# Fitting a helical minibinder to a PhnB-like protein

The surface this binder covers is a stretch of beta sheet, rich in aromatic residues and methionines, bordered by helical segments and loops that carry aspartates. It belongs to a PhnB-like domain-containing protein from Rhodobacterales.

Target sequence: MPIPYLHFQGHCAEALALYADIFGATDLQLMRYADAPDVDDTLRDPTRIIHGQLTLPDGVLMASDYPPGMTGDPQAAVSIMQVTDTLAEGRRIFAALAAGGAVVQDFGSTSFSRGFGMLRDRYGTHWMISVAAEDPLDATADA

Starting binder, 81 residues: GPRSPADAARIAAARRDIRSIIRVAMELARRSPSDEQERALRDIVFALNYLIFQIATGSPALDPGLTARQLRAFRRFLRRQ

The binder's second helix lies across the sheet, while its first helix meets the rim. Each variant adds mutations to the working design, meaning the best one so far. All structures and outcomes here come from computation, not from binding measurements.

## The sheet and its rim

The first variant combines Phe46→Leu and Phe53→Thr on the second helix. Phe46 rests against the target's His7, Ser64, Asp65 and Tyr66, and Phe53 against its Gln29, Met31, His51 and Gln53. Predicted binding is weaker. Leucine keeps only target His7 and Tyr66, and threonine only His51. The smaller side chains probably cover too little sheet, though their effects cannot be separated.

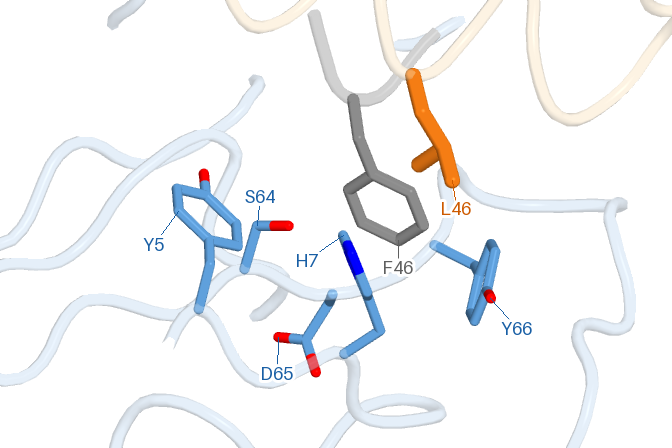
Phe46→Leu, with the old side chain in gray, the new one in orange, and target Tyr5, His7, Ser64, Asp65 and Tyr66 in blue. Throughout, dashed lines are the polar contacts of just the one model drawn; only those that persist from model to model count as bonds in the text.

On the first helix, Ile22→Tyr replaces a residue that only grazes target Leu43. Predicted affinity increases sharply. The tyrosine settles against target Val39 and Leu43, suggesting that its ring fills a hydrophobic space isoleucine could hardly reach. Binder Asn49 also gains a hydrogen bond to target Ser64, and binder Phe46 reaches target Tyr5. This becomes the working design.

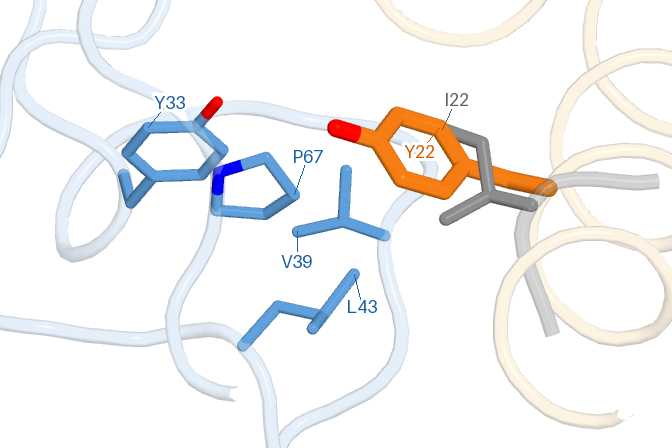
Ile22→Tyr beside target Tyr33, Val39, Leu43 and Pro67.

Next come Ala29→Lys, at a first-helix position just brushing target Met70, and Phe53→Tyr, which adds a hydroxyl to the ring lying over target Met31 and His51. Predicted affinity decreases. Lysine reaches target Met70, but the new tyrosine loses target Gln29, and binder Tyr22 slips off target Val39. The hydroxyl may fit poorly, although the lysine could also be responsible.

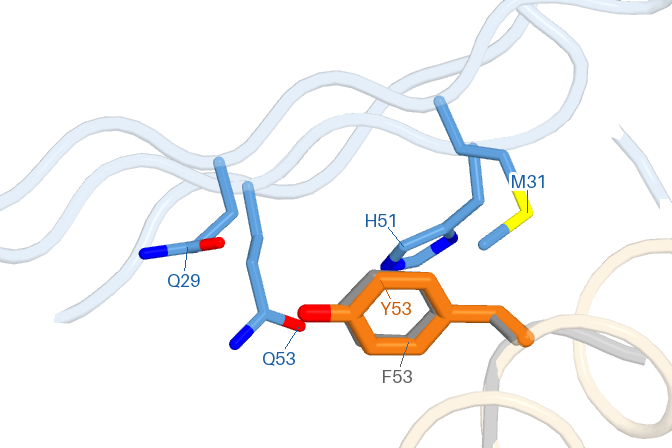
Phe53→Tyr with target Gln29, Met31, His51 and Gln53.

Tyr22→Trp changes the ring beside target Val39 and Leu43, while Tyr50→Phe changes a second-helix ring touching target His51 and Met62. Together they make predicted binding much weaker. Tryptophan trades target Val39 for Tyr33 and Pro67, phenylalanine loses target Met62, and binder Asn49 loses its bond to target Ser64. An oversized ring, a missing hydroxyl or both may disturb the fit.

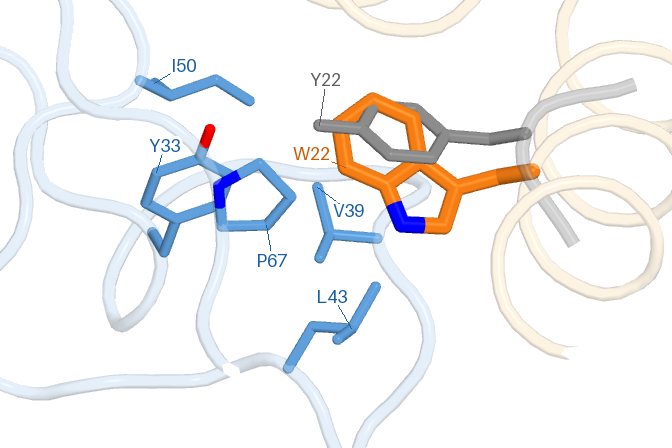
Tyr22→Trp among target Tyr33, Val39, Leu43, Ile50 and Pro67.

## The acidic loops

Arg15→Phe and Arg42→Leu replace two charged residues. On the first helix, Arg15 forms a salt bridge with target Asp38. On the second, Arg42 pairs with target Asp73, touches Tyr66 and Gly72, and hydrogen-bonds to the backbone of Thr71. The variant has weaker predicted binding. Phenylalanine lies against target Pro37 and Asp38, and leucine against target Tyr66 and Met70. These contacts apparently fail to repay the lost polar bonds, even though binder Arg39 takes over the pairing with target Asp73.

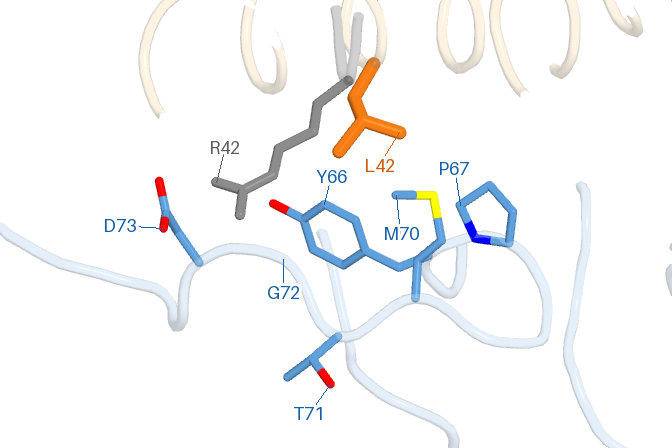
Arg42→Leu near target Tyr66, Met70, Thr71 and Asp73.

Arg42→Ser shortens that same partner of target Asp73, and Ile52→Val trims a second-helix residue touching target Pro37 and Ile50. Predicted affinity is essentially unchanged, and the working design stays. Valine keeps both neighbors, while serine touches only target Tyr66, so the salt bridge from position 42 seems dispensable here.

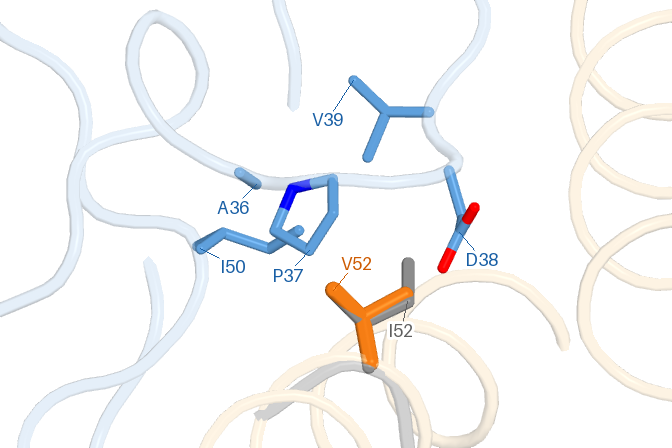
Ile52→Val with target Ala36, Pro37, Asp38, Val39 and Ile50.

Another variant pairs Arg42→His, facing the target's Asp73 loop, with Phe53→Ala, which removes the ring from target Gln29, Met31, His51 and Gln53. Predicted binding holds about level, and neither mutation is kept. Histidine preserves the bond to the target's Thr71 backbone and adds Met70, while alanine touches only target His51. Histidine might compensate, but the contacts do not explain why losing the ring is tolerated.

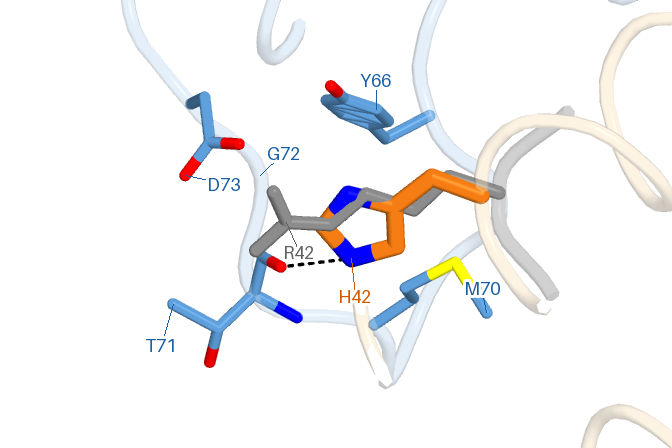
Arg42→His beside target Tyr66, Met70, Thr71, Gly72 and Asp73.

Arg42→Lys offers target Asp73 a different positive group, and comes with Ala47→Ser at a second-helix position with no lasting target contact. Predicted binding is stronger. Lysine retains the salt bridge and the backbone hydrogen bond, and now nestles against target Met70 and Asp73 as well as Tyr66. Serine makes no steady contact, so lysine's fit is a plausible cause, but no variant isolates it. Both mutations join Tyr22 in the working design.

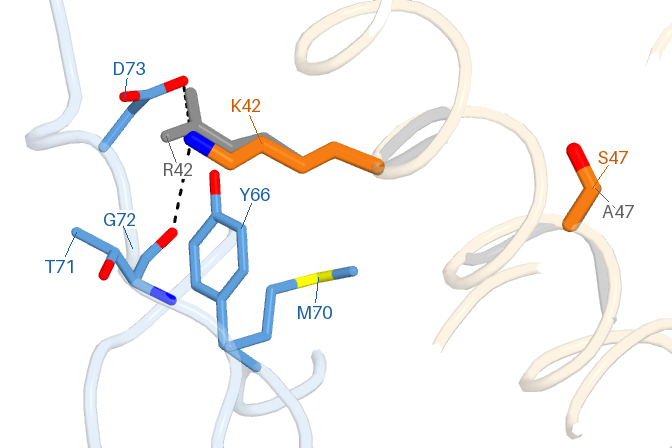
Arg42→Lys and Ala47→Ser, with target Tyr66, Met70, Thr71, Gly72 and Asp73.

## The sheet-facing helix and its surroundings

Ala61→Asp puts a negative charge at a binder loop position that does not engage the target. There is no real change in predicted affinity. Aspartate finds no partner either, which probably explains the result, and it is not adopted.

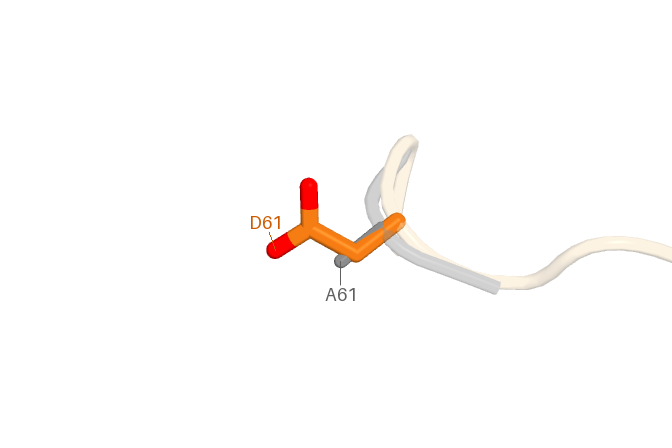
Ala61→Asp, with no target residue near enough to draw.

Phe46→Met replaces a residue that spans target Tyr5, His7, Ser64, Asp65 and Tyr66, and whose backbone hydrogen-bonds to that Tyr5. Predicted binding stays about the same. Methionine keeps target His7, Ser64 and Tyr66, while binder Tyr50 picks up target Tyr5. A long, flexible hydrophobic chain seems an adequate substitute, but the working design retains phenylalanine.

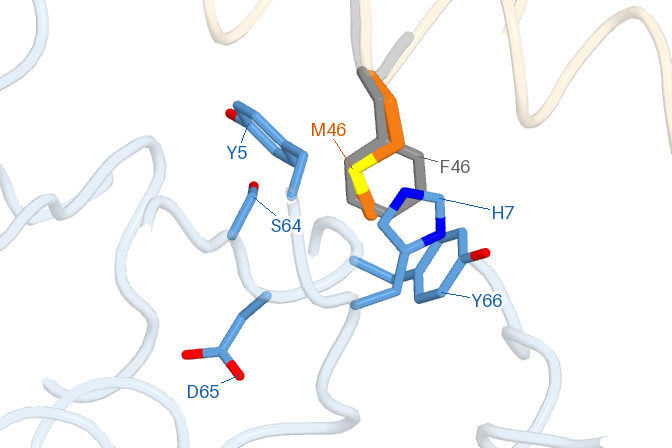
Phe46→Met over target Tyr5, His7, Ser64, Asp65 and Tyr66.

The same Phe46→Met now comes with Arg19→Lys on the first helix. Arg19 touches target Asp38, bonds to the backbone of Val39 and pairs with Asp40, but also sits near the target's positive Arg44. Again, predicted affinity barely moves. Methionine sits as before, and lysine keeps only target Asp38. Reduced repulsion may offset the lost attractions. Neither mutation carries forward.

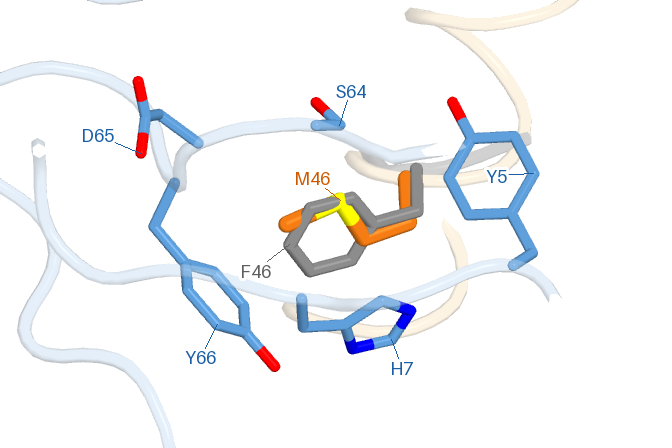
Phe46→Met in the double variant, with target Tyr5, His7, Ser64, Asp65 and Tyr66.

Phe53→Leu, on its own, changes the residue covering target Gln29, Met31, His51 and Gln53. Predicted affinity decreases steeply. Leucine reaches only target His51, and binder Arg19 exchanges its bonds to target Val39 and Asp40 for a salt bridge to Asp38. The broad, flat ring appears valuable, although the earlier alanine variant shows that lost coverage cannot be the whole explanation.

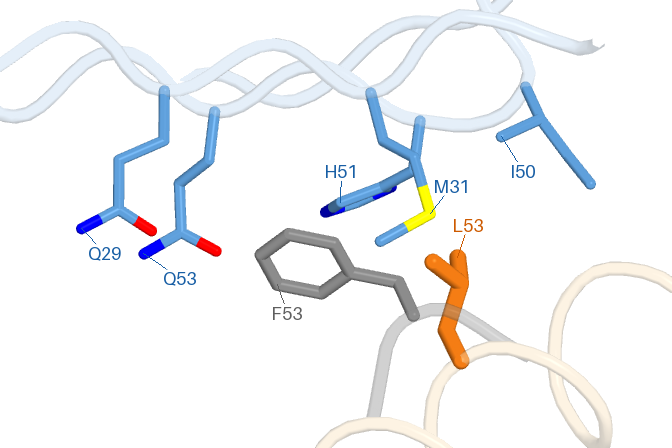
Phe53→Leu among target Gln29, Met31, Ile50, His51 and Gln53.

Phe53→Gln puts a polar side chain over that same patch, while Arg23→Leu replaces a first-helix salt bridge partner of target Asp40. The result is much weaker predicted binding. Glutamine touches only target His51, and leucine meets target Asp40 and Leu43 without a complementary charge. Losing the ring, the salt bridge or both could account for the drop.

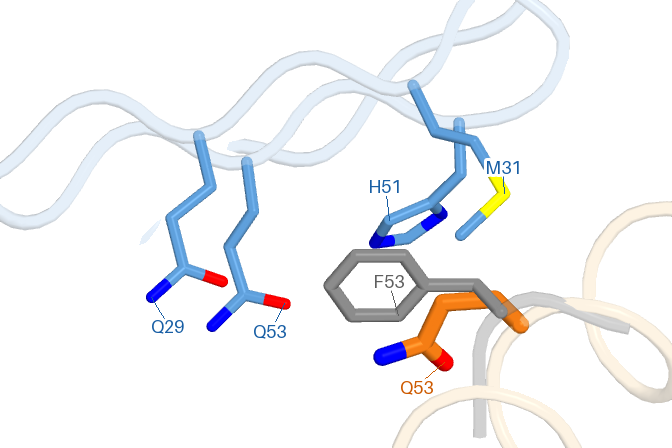
Phe53→Gln facing target Gln29, Met31, His51 and Gln53.

## The edges of the interface

Ala13→Gln lengthens a first-helix residue with no persistent target contact. Predicted binding is much as before. Glutamine also stays out of the interface, so it presumably has little to contribute, and alanine remains.

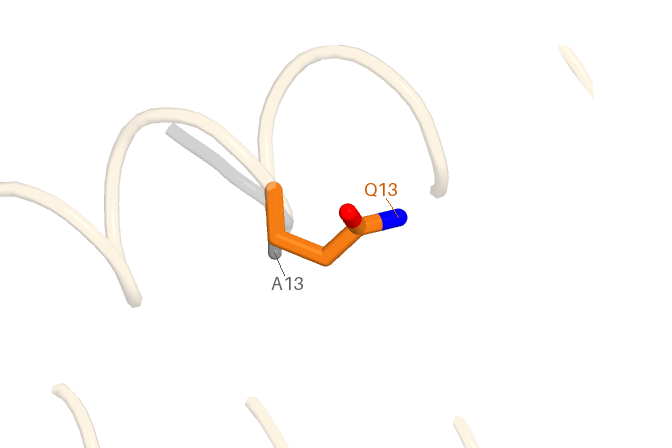
Ala13→Gln, with no target residue in drawing range.

Ser32→Glu adds charge at a binder loop position that likewise lacks a target partner. This leaves predicted affinity about where it was. The glutamate forms no stable contact, probably because it lies too far away, and is not retained.

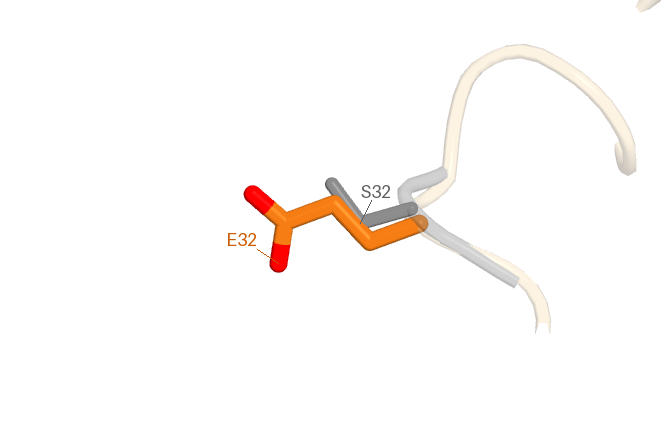
Ser32→Glu, with no target residue close enough to show.

Arg15→Asn alters the salt bridge partner of target Asp38, and Ile52→Phe enlarges the residue against target Pro37 and Ile50. Predicted binding becomes far weaker. Phenylalanine adds target Met31 and Ala36, but asparagine loses touch with the target, and binder Arg19 loses its bonds to target Val39 and Asp40. A looser hold on the acidic loop may outweigh the added hydrophobic contact, or the larger ring may crowd that loop.

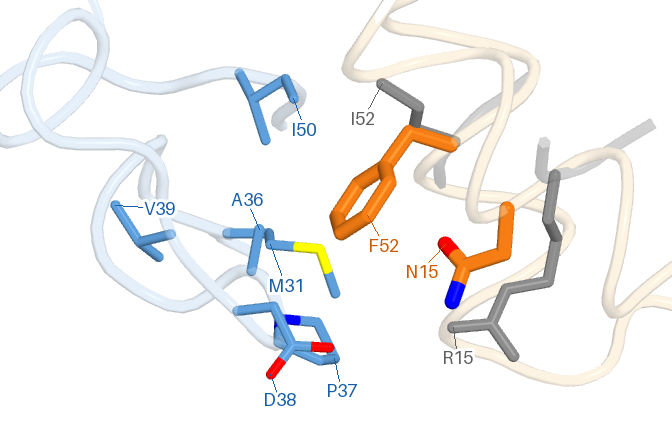
Ile52→Phe and Arg15→Asn, with target Met31, Ala36, Pro37, Asp38, Val39 and Ile50.

## The interface as a whole

The best design carries Ile22→Tyr, Arg42→Lys and Ala47→Ser, and its predicted binding is far stronger than that of the starting binder.

Final sequence: GPRSPADAARIAAARRDIRSIYRVAMELARRSPSDEQERALKDIVFSLNYLIFQIATGSPALDPGLTARQLRAFRRFLRRQ

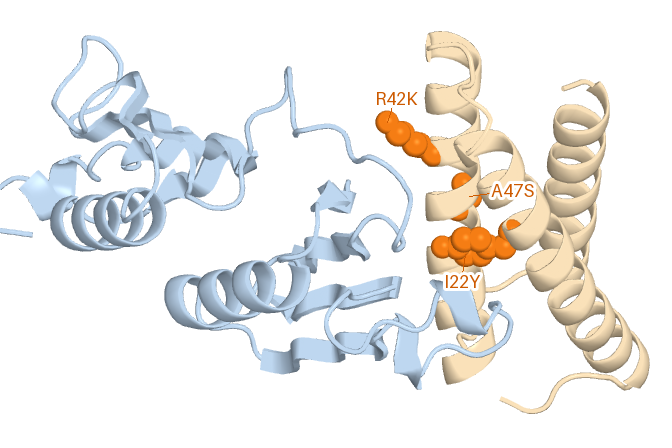
The final complex, with the target in pale blue, the binder in pale orange, and the side chains changed from the start as orange spheres.

Over the sheet, the predictions favor broad side chains at binder positions 46, 50 and 53, with Asn49 hydrogen-bonding to target Tyr33 and Ser64. Position 46 accepts phenylalanine or methionine. Tyrosine is the safer choice at 50, although it is never changed alone, and phenylalanine is the best-supported choice at 53.

At the rim, the clearest predicted gain comes from binder Tyr22 against target Val39 and Leu43. Binder Met26 and Val45 cover target Pro67 and Met70, and a modest branched side chain at 52 suits target Pro37 and Ile50. Binder Arg15, Arg19, Arg23 and Lys42 supply positive charge to target Asp38, Asp40 and Asp73, though position 42 tolerates some uncharged replacements.

The predictions argue against leucine at binder position 53. With less certainty, because these mutations come in pairs, they also disfavor tryptophan at 22, phenylalanine at 52, and removing the charge at 15 or 23. Single mutations away from the interface bring no predicted benefit.